Student: This site surrounds a hydrophobic patch with acidic side chains and leaves a strand edge open for hydrogen bonding. How does a nanobody satisfy all three? The target is a bacterial HicB family antitoxin from a type II toxin-antitoxin system.

Target: MENKLKLTIVYTPCEEGGYTAYIKEMRGVISEGETKQEARENVLDALGLMLEVDREESELEDSTTDKISDELIILV

Starting nanobody: QVQLVESGGGLVQAGGSLRLSCAASGRSIRTFTMGWFRQAQGKEREFVATIQPLNRRTYYTNSVKGRFTISRDDATNTVYLQMNSLKPEDTAIYYCAASELYFSGPRKREEYWDYWGQGTQVTVSS

Predicted structure:
């Protein structure tokens, strides 16, 4: 069975031209681009940044306990 | 709450350099996107530079690329803007800004920025 991860990019045209893009399922992940493709690329970069921040915050919390971890690498 | 205070502005001759500082207090800026904006008299406030948390990737408006460098020191909770080869067109009030949002690339929209300093004047004479 194939496991799937699904996220939604929402695009909003800007009055000045271009697009704002955000991840519907992830609060605070937003970017802009002059084209939809640029906005998509930028919002995916922003998603990676959010995940790296959360990863580091989680590691700081876990440093005082006996925990075993593994990495899941997701290509987009 | 985050409070931002800019310093380092002043009067400088064209071709000169200034380094602006932005001291943050209240909370650590380690996970914030930090940026600089500027507003010339009679104009709308415009984006200058952004630096991301962690990977410290930077973005600049085209008119300052190669001349300005944004940097951050998370240990001292401070952001800098090194401004070289200054031109009269760089004359403006410079504002430090911080955002809890995760975004990549240049950010022109002021509503993406949660905290703002009061600004520091930079005047470049010809």
């Amino acid at each position: 069975m194939e496991n799937k991860l699904k996220l939604t990019i929402v695009y909003t045209p800007c009055e000045e031209g271009g697009y704002t893009a955000y991840i519907k399922e992830m609060r605070g992940v937003i970017s802009e681009g002059e084209t939809k493709q640029e906005a998509r690329e930028n919002v995916l970069d922003a998603l990676g940044l959010m995940l790296e921040v959360d990863r580091e915050e989680s590691e700081l919390e876990d440093s005082t306990t006996d925990k075993i971890s593994d990495e899941l690498i997701i290509l987009v | 709450q985050v409070q931002l205070v800019e310093s380092g502005g002043g009067l400088v001759q064209a071709g000169g350099s200034l380094r602006l500082s932005c001291a943050a207090s209240g909370r650590s800026i380690r996970t914030f996107t930090m940026g600089w904006f500027r507003q010339a008299q009679g104009k709308e406030r415009e984006f200058v530079a952004t630096i991301q948390p962690l990977n410290r990737r930077t973005y600049y408006t085209n008119s300052v690329k190669g001349r300005f460098t944004i940097s951050r020191d998370d240990a001292t909770n401070t952001v800098y803007l090194q401004m070289n080869s200054l031109k009269p067109e760089d004359t403006a009030i410079y504002y430090c800004a911080a955002s809890e949002l995760y975004f990549s690339g240049p950010r022109k929209r002021e509503e993406y920025w949660d905290y703002w300093g009061q600004g520091t004047q930079v005047t470049v004479s010809s």

Tutor: All structures and binding outcomes here come from computation, not experiment. Numbering is sequential along each chain, without an antibody scheme.

In the nanobody's CDR3, Tyr102 pairs its backbone with target Gly28 and Ile30 and lays its ring against helix residues including Leu49, Met50 and Val53. Arginines meet the acids: binder Arg30 reaches target Glu56 and Glu57, binder Arg57 target Asp45, and binder Arg109 target Glu16 and Glu32.

Student: What does F32L/L54K, in CDR1 and CDR2, do?

Tutor: It is predicted to strengthen binding. Binder Leu54 rests against target Glu52, Val53 and Glu56, largely acidic company for a leucine. Lysine still touches both glutamates and forms a salt bridge with Glu56, while binder Arg30 loses its own bridge there. Binder position 32 has no stable contact either way. Charge matching is a plausible cause, but neither swap is tested alone. Both carry forward.

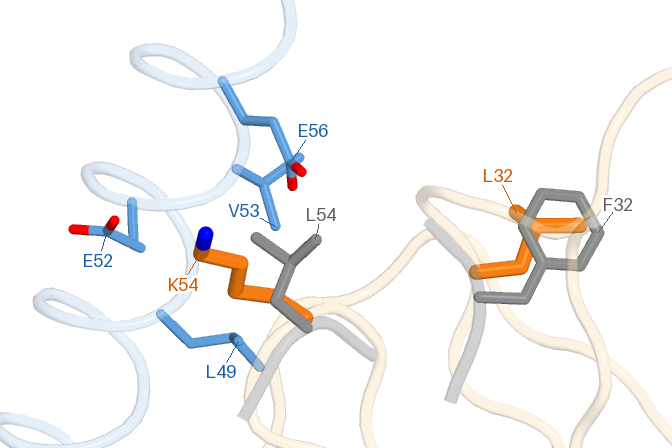
L54K/F32L is shown with target Leu49, Glu52, Val53 and Glu56, with old side chains gray, new ones orange and target residues blue. Dashes in these pictures mark polar contacts in a single prediction; some don't hold up in repeat predictions, and the text doesn't count them.

Student: And R107M, in CDR3?

Tutor: The predicted effect is positive, so this becomes the best design so far. Neither arginine nor methionine touches the target consistently, and binder Tyr112 loses its hydrogen bond to target Thr20. The contacts don't explain the gain.

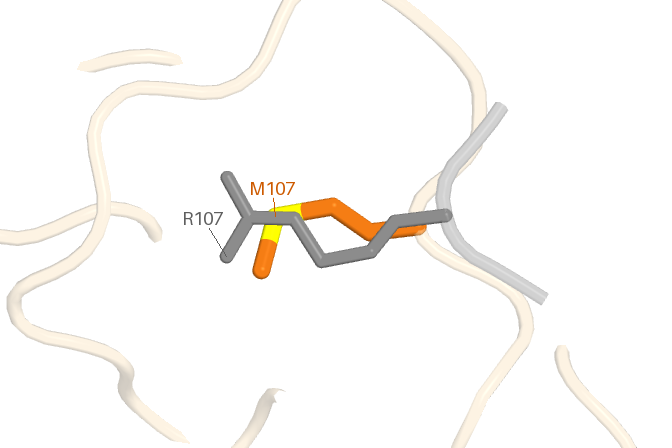
R107M is shown with no target residue near enough to draw.

Student: What about S104G, in the same loop?

Tutor: That variant is far less likely to bind, by the model, and is dropped. Binder Ser104 makes a backbone hydrogen bond to target Ser31 and sits against Asn42 and Asp45 on the helix. Glycine bonds to the backbone of target Ile30 and Glu32 instead, giving up the helix contacts. Losing those, or loosening the loop, may be the cost.

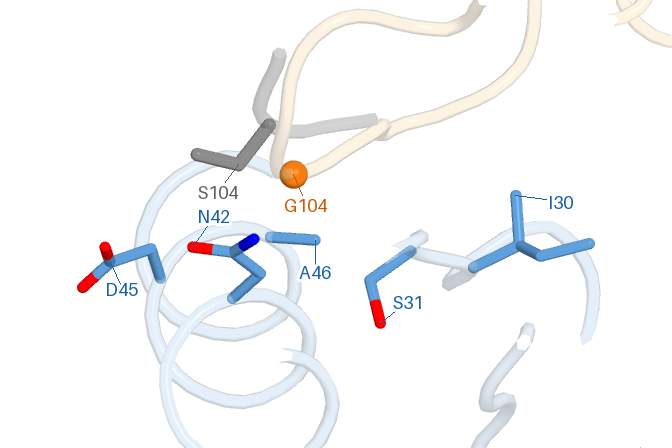
S104G is shown with target Ile30, Ser31, Asn42, Asp45 and Ala46.

Student: How does P53R fare in CDR2?

Tutor: It is predicted to weaken binding greatly. Binder Pro53 lies on target Leu49 and Val53, whereas arginine only grazes Leu49. CDR1 suffers too: Arg30 loses its bridge to target Glu57, and binder Thr31 leaves the helix. A compact, nonpolar ring seems to suit this patch better than a long, charged chain. Proline stays.

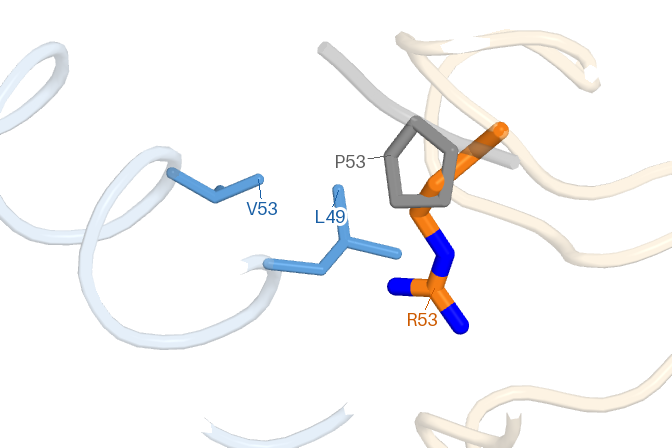
P53R appears beside target Leu49 and Val53.

Student: What comes of Y102W/S104I in CDR3?

Tutor: Predicted binding is about unchanged, so neither swap is kept. Binder Trp102 retains tyrosine's backbone pairing and helix contacts, adding target Val29 and Ala46. Binder Ile104 retains serine's contacts and also reaches Ala46, while binder Pro53 loses target Val53. The larger pair apparently fits, but extra contact brings no net benefit.

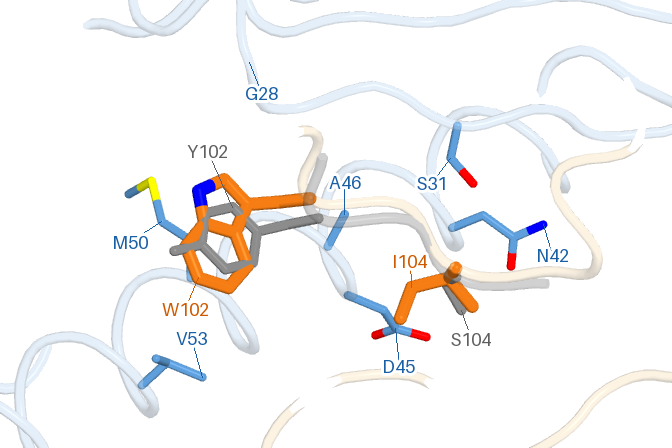
Y102W/S104I is shown with target residues including Asn42, Asp45, Ala46 and Met50.

Student: And Q52M/P53L in CDR2?

Tutor: The predicted effect is strongly negative. Binder Gln52 and Pro53 both rest on target Leu49, and the proline also on Val53, but their replacements merely brush those residues. Binder Tyr102 loses Leu49 as well. Shape probably matters more here than hydrophobicity alone, though the blame can't be divided.

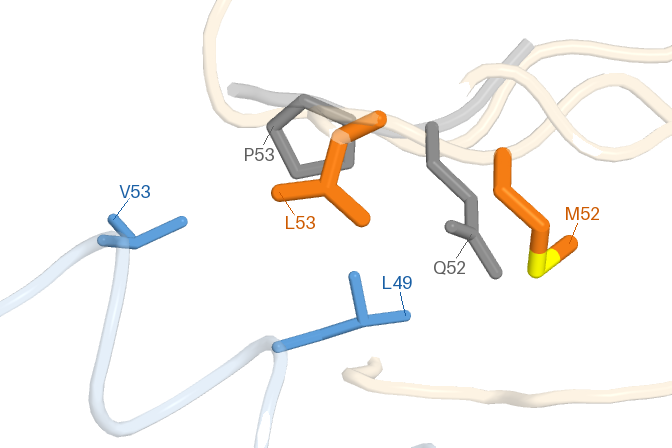
Q52M/P53L appears with target Leu49 and Val53.

Student: What happens with R30L/Y102F, in CDR1 and CDR3?

Tutor: By the model, this variant is much less likely to bind. Binder Arg30 bridges to target Glu57 and touches Leu60; leucine holds neither. Binder Phe102 keeps tyrosine's backbone bonds and packing. The lost charge pair is an obvious suspect, but the missing hydroxyl could matter too.

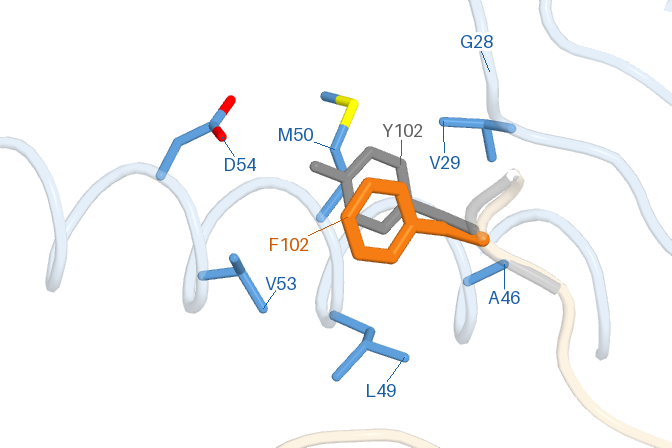
Y102F is shown with target residues including Leu49, Met50, Val53 and Asp54.

Student: What about F103I/M107L in CDR3?

Tutor: Predicted binding weakens sharply. Binder Phe103 spans target Ile30, Ser31 and Glu32, while isoleucine reaches only Ile30, which binder Leu107 now touches too. Binder Arg109 loses its bridge to target Glu16, and new polar contacts from CDR2 don't compensate. A broad ring may cover this strand better, although the swaps aren't separated.

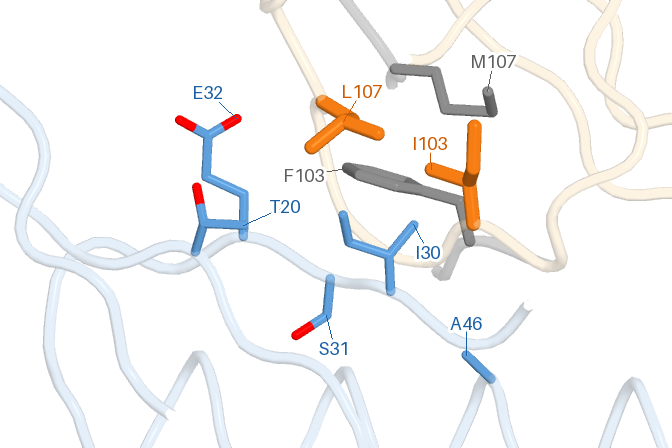
F103I/M107L appears with target Thr20, Ile30, Ser31, Glu32 and Ala46.

Student: And L101Y, earlier in that loop?

Tutor: The predicted effect is negative. Tyrosine touches target Gly28 and Ile30 just as leucine does, but binder Phe103 and Tyr112 both lose hold of target Glu32. The bigger ring may displace its neighbours, even though binder Met107 gains contact with the strand.

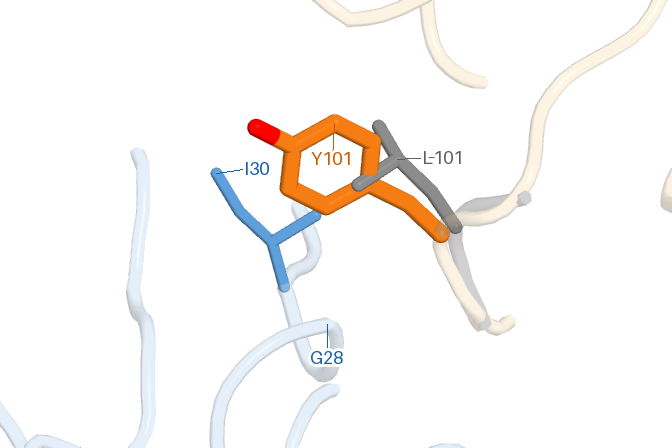
L101Y is shown beside target Gly28 and Ile30.

Student: How does S104Y/Y112R, also in CDR3, turn out?

Tutor: It is predicted to weaken binding substantially. Binder Tyr104 keeps serine's contacts. Binder Arg112 trades tyrosine's hydrogen bond and packing at target Glu32 for a salt bridge there and a hydrogen bond to target Thr20. That looks reasonable, so the contacts leave the loss unexplained.

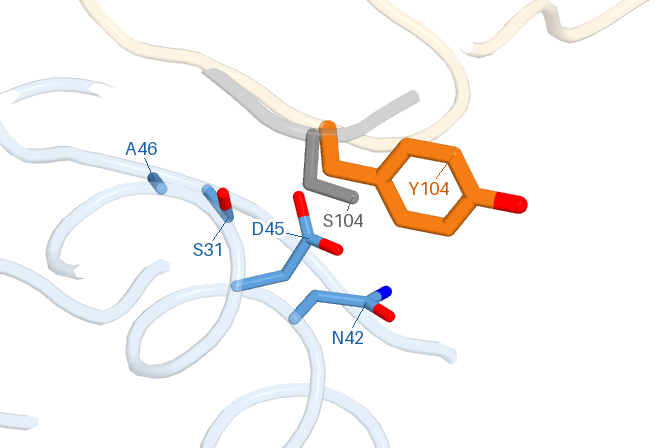
S104Y appears with target Ser31, Asn42, Asp45 and Ala46.

Student: What if two CDR3 hydroxyls go, in Y102F/Y112F?

Tutor: Binding becomes far less likely, by the model. Binder Phe102 preserves the old contacts, but Phe112 cannot donate a side-chain hydrogen bond to target Glu32 and settles on target Ile30. Binder Arg109 also loses its bridges to target Glu16 and Glu32. The hydroxyl at 112 may help organize this polar cluster.

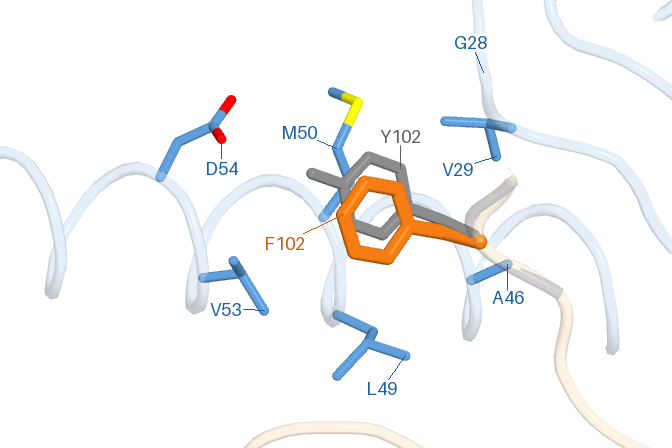
Y102F is shown among target residues including Gly28, Leu49, Met50 and Val53.

Student: And R57M/Y112F, in CDR2 and CDR3?

Tutor: The predicted effect is again strongly negative. Binder Arg57 only skims target Asp45 in the best design so far, and methionine makes no lasting contact. Binder Phe112 again leaves target Glu32 for Ile30, and both salt bridges from binder Arg109 vanish. The repeated pattern points toward Y112F without isolating it.

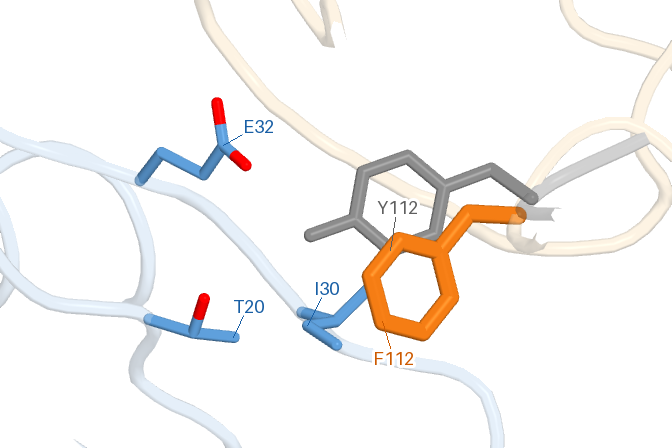
Y112F appears with target Thr20, Ile30 and Glu32.

Student: What do the adjacent swaps Y102F/F103R do?

Tutor: They are predicted to weaken binding severely. The original pair contacts both the target's helix and its strand, but the variant can't be placed reliably, so its contacts are unknown. Arginine may be a poor substitute for the ring lying over target Ile30.

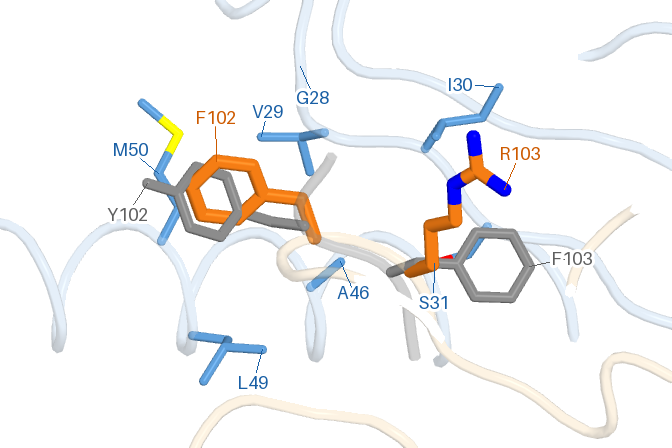
Y102F/F103R is shown with target residues including Gly28, Ile30, Ser31 and Leu49.

Student: What about Y102P/S104F in that stretch?

Tutor: The model makes this variant much less likely to bind. Binder Pro102 still touches target Leu49 and Met50 but loses Val53 and the backbone bonds to Gly28 and Ile30. Proline has no backbone NH to donate, which probably contributes. Binder Phe104 keeps serine's contacts, yet the nanobody shifts and CDR1 loses contacts with the helix.

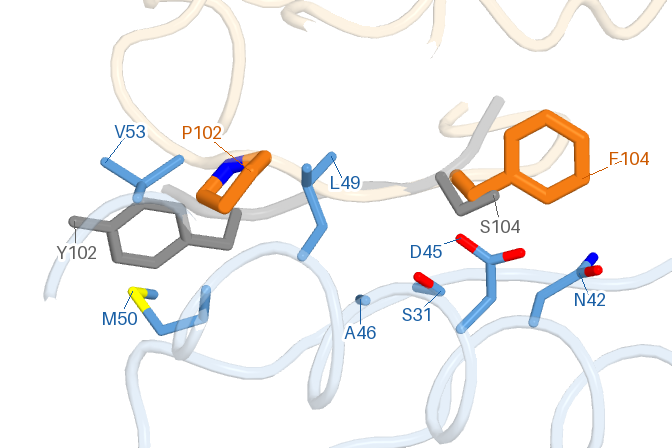
Y102P/S104F appears with target residues including Ser31, Asp45, Leu49 and Met50.

Student: And P53R/L101F, across CDR2 and CDR3?

Tutor: The predicted effect is negative. Binder Phe101 keeps leucine's contacts with target Gly28 and Ile30. Binder Arg53 gives up proline's hold on target Leu49 and Val53, and CDR1 loses the same contacts as with P53R alone. The loss is milder than for that single swap, for no reason evident in the contacts.

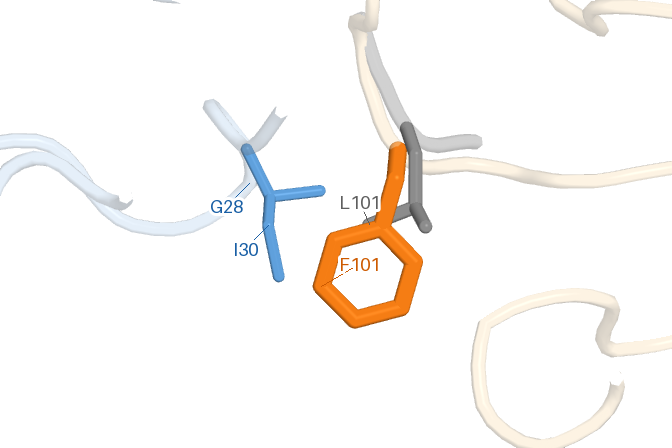
L101F is shown beside target Gly28 and Ile30.

Student: How does Y102R fare in CDR3?

Tutor: It is predicted to weaken binding drastically. No trustworthy placement emerges to compare with tyrosine's. Since the ring lies against target Leu49, Met50 and Val53, a charge there is probably costly, however acidic the surroundings. The best design so far still carries just F32L/L54K/R107M.

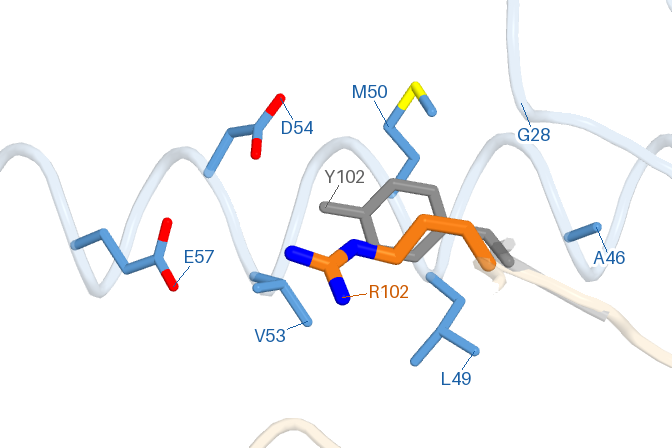
Y102R appears with target residues including Leu49, Met50, Val53 and Asp54.

Student: What does N55G/E111S, in CDR2 and CDR3, do?

Tutor: This variant is more likely to bind, by the model, and both swaps are kept. Binder Asn55 only grazes target Leu49, glycine has no stable contact, and position 111 has none before or after. The visible gain is at binder Arg56, which now forms a salt bridge with target Asp45, hydrogen-bonds to its backbone and lies on Leu49. Glycine may let the loop turn to present that arginine, and removing a glutamate may ease repulsion from the acidic target. Either could be responsible.

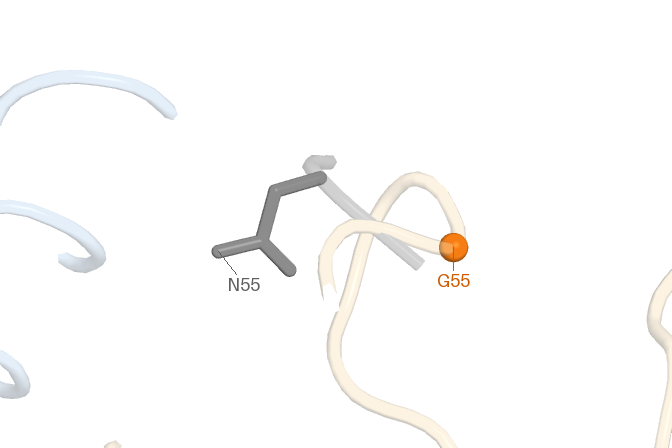
N55G is shown with the old binder laid onto the new pose and no target residue near enough to draw.

Student: Which design is best overall?

Tutor: The one carrying F32L/L54K/N55G/R107M/E111S. It is predicted to bind far better than the starting nanobody, with a confidently modelled interface.

Final nanobody: QVQLVESGGGLVQAGGSLRLSCAASGRSIRTLTMGWFRQAQGKEREFVATIQPKGRRTYYTNSVKGRFTISRDDATNTVYLQMNSLKPEDTAIYYCAASELYFSGPMKRESYWDYWGQGTQVTVSS

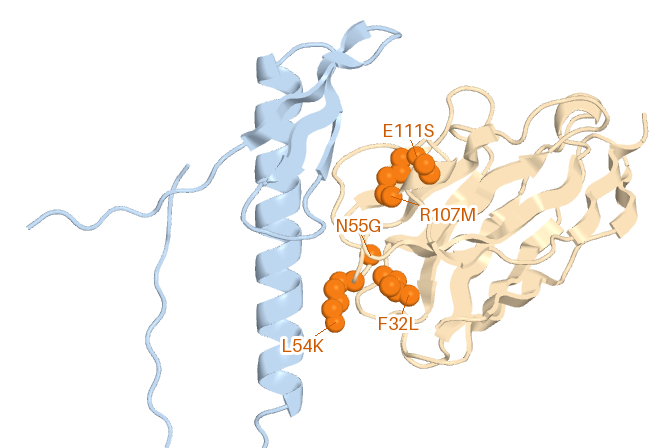
The whole final complex is shown with the target pale blue, the binder pale orange and side chains that differ from the start as orange spheres.

Student: So what does this target want from a binder?

Tutor: The predictions favor a CDR3 that pairs with the target's strand edge and covers the hydrophobic patch. On the binder, that means leucine at 101, tyrosine at 102, phenylalanine at 103 and serine at 104, with Trp102 and Ile104 tolerated together. Gln52 and compact Pro53 fit against the target's helix.

Around that core, they favor positive charges and hydrogen-bond donors. Binder Arg30 and Lys54 serve the target's Glu56 and Glu57 region, binder Arg56 and Arg57 meet target Asp45, and binder Arg109 and Tyr112 hold target Glu32.

They disfavor arginine at binder 53 or 102, glycine at 104 and tyrosine at 101. Paired swaps also caution against proline at 102 and against losing the ring at 103 or the hydroxyl at 112. Every variant with Phe102 fares badly too, though that swap is never isolated. The predicted gains come from changes around the core that leave its residues in place.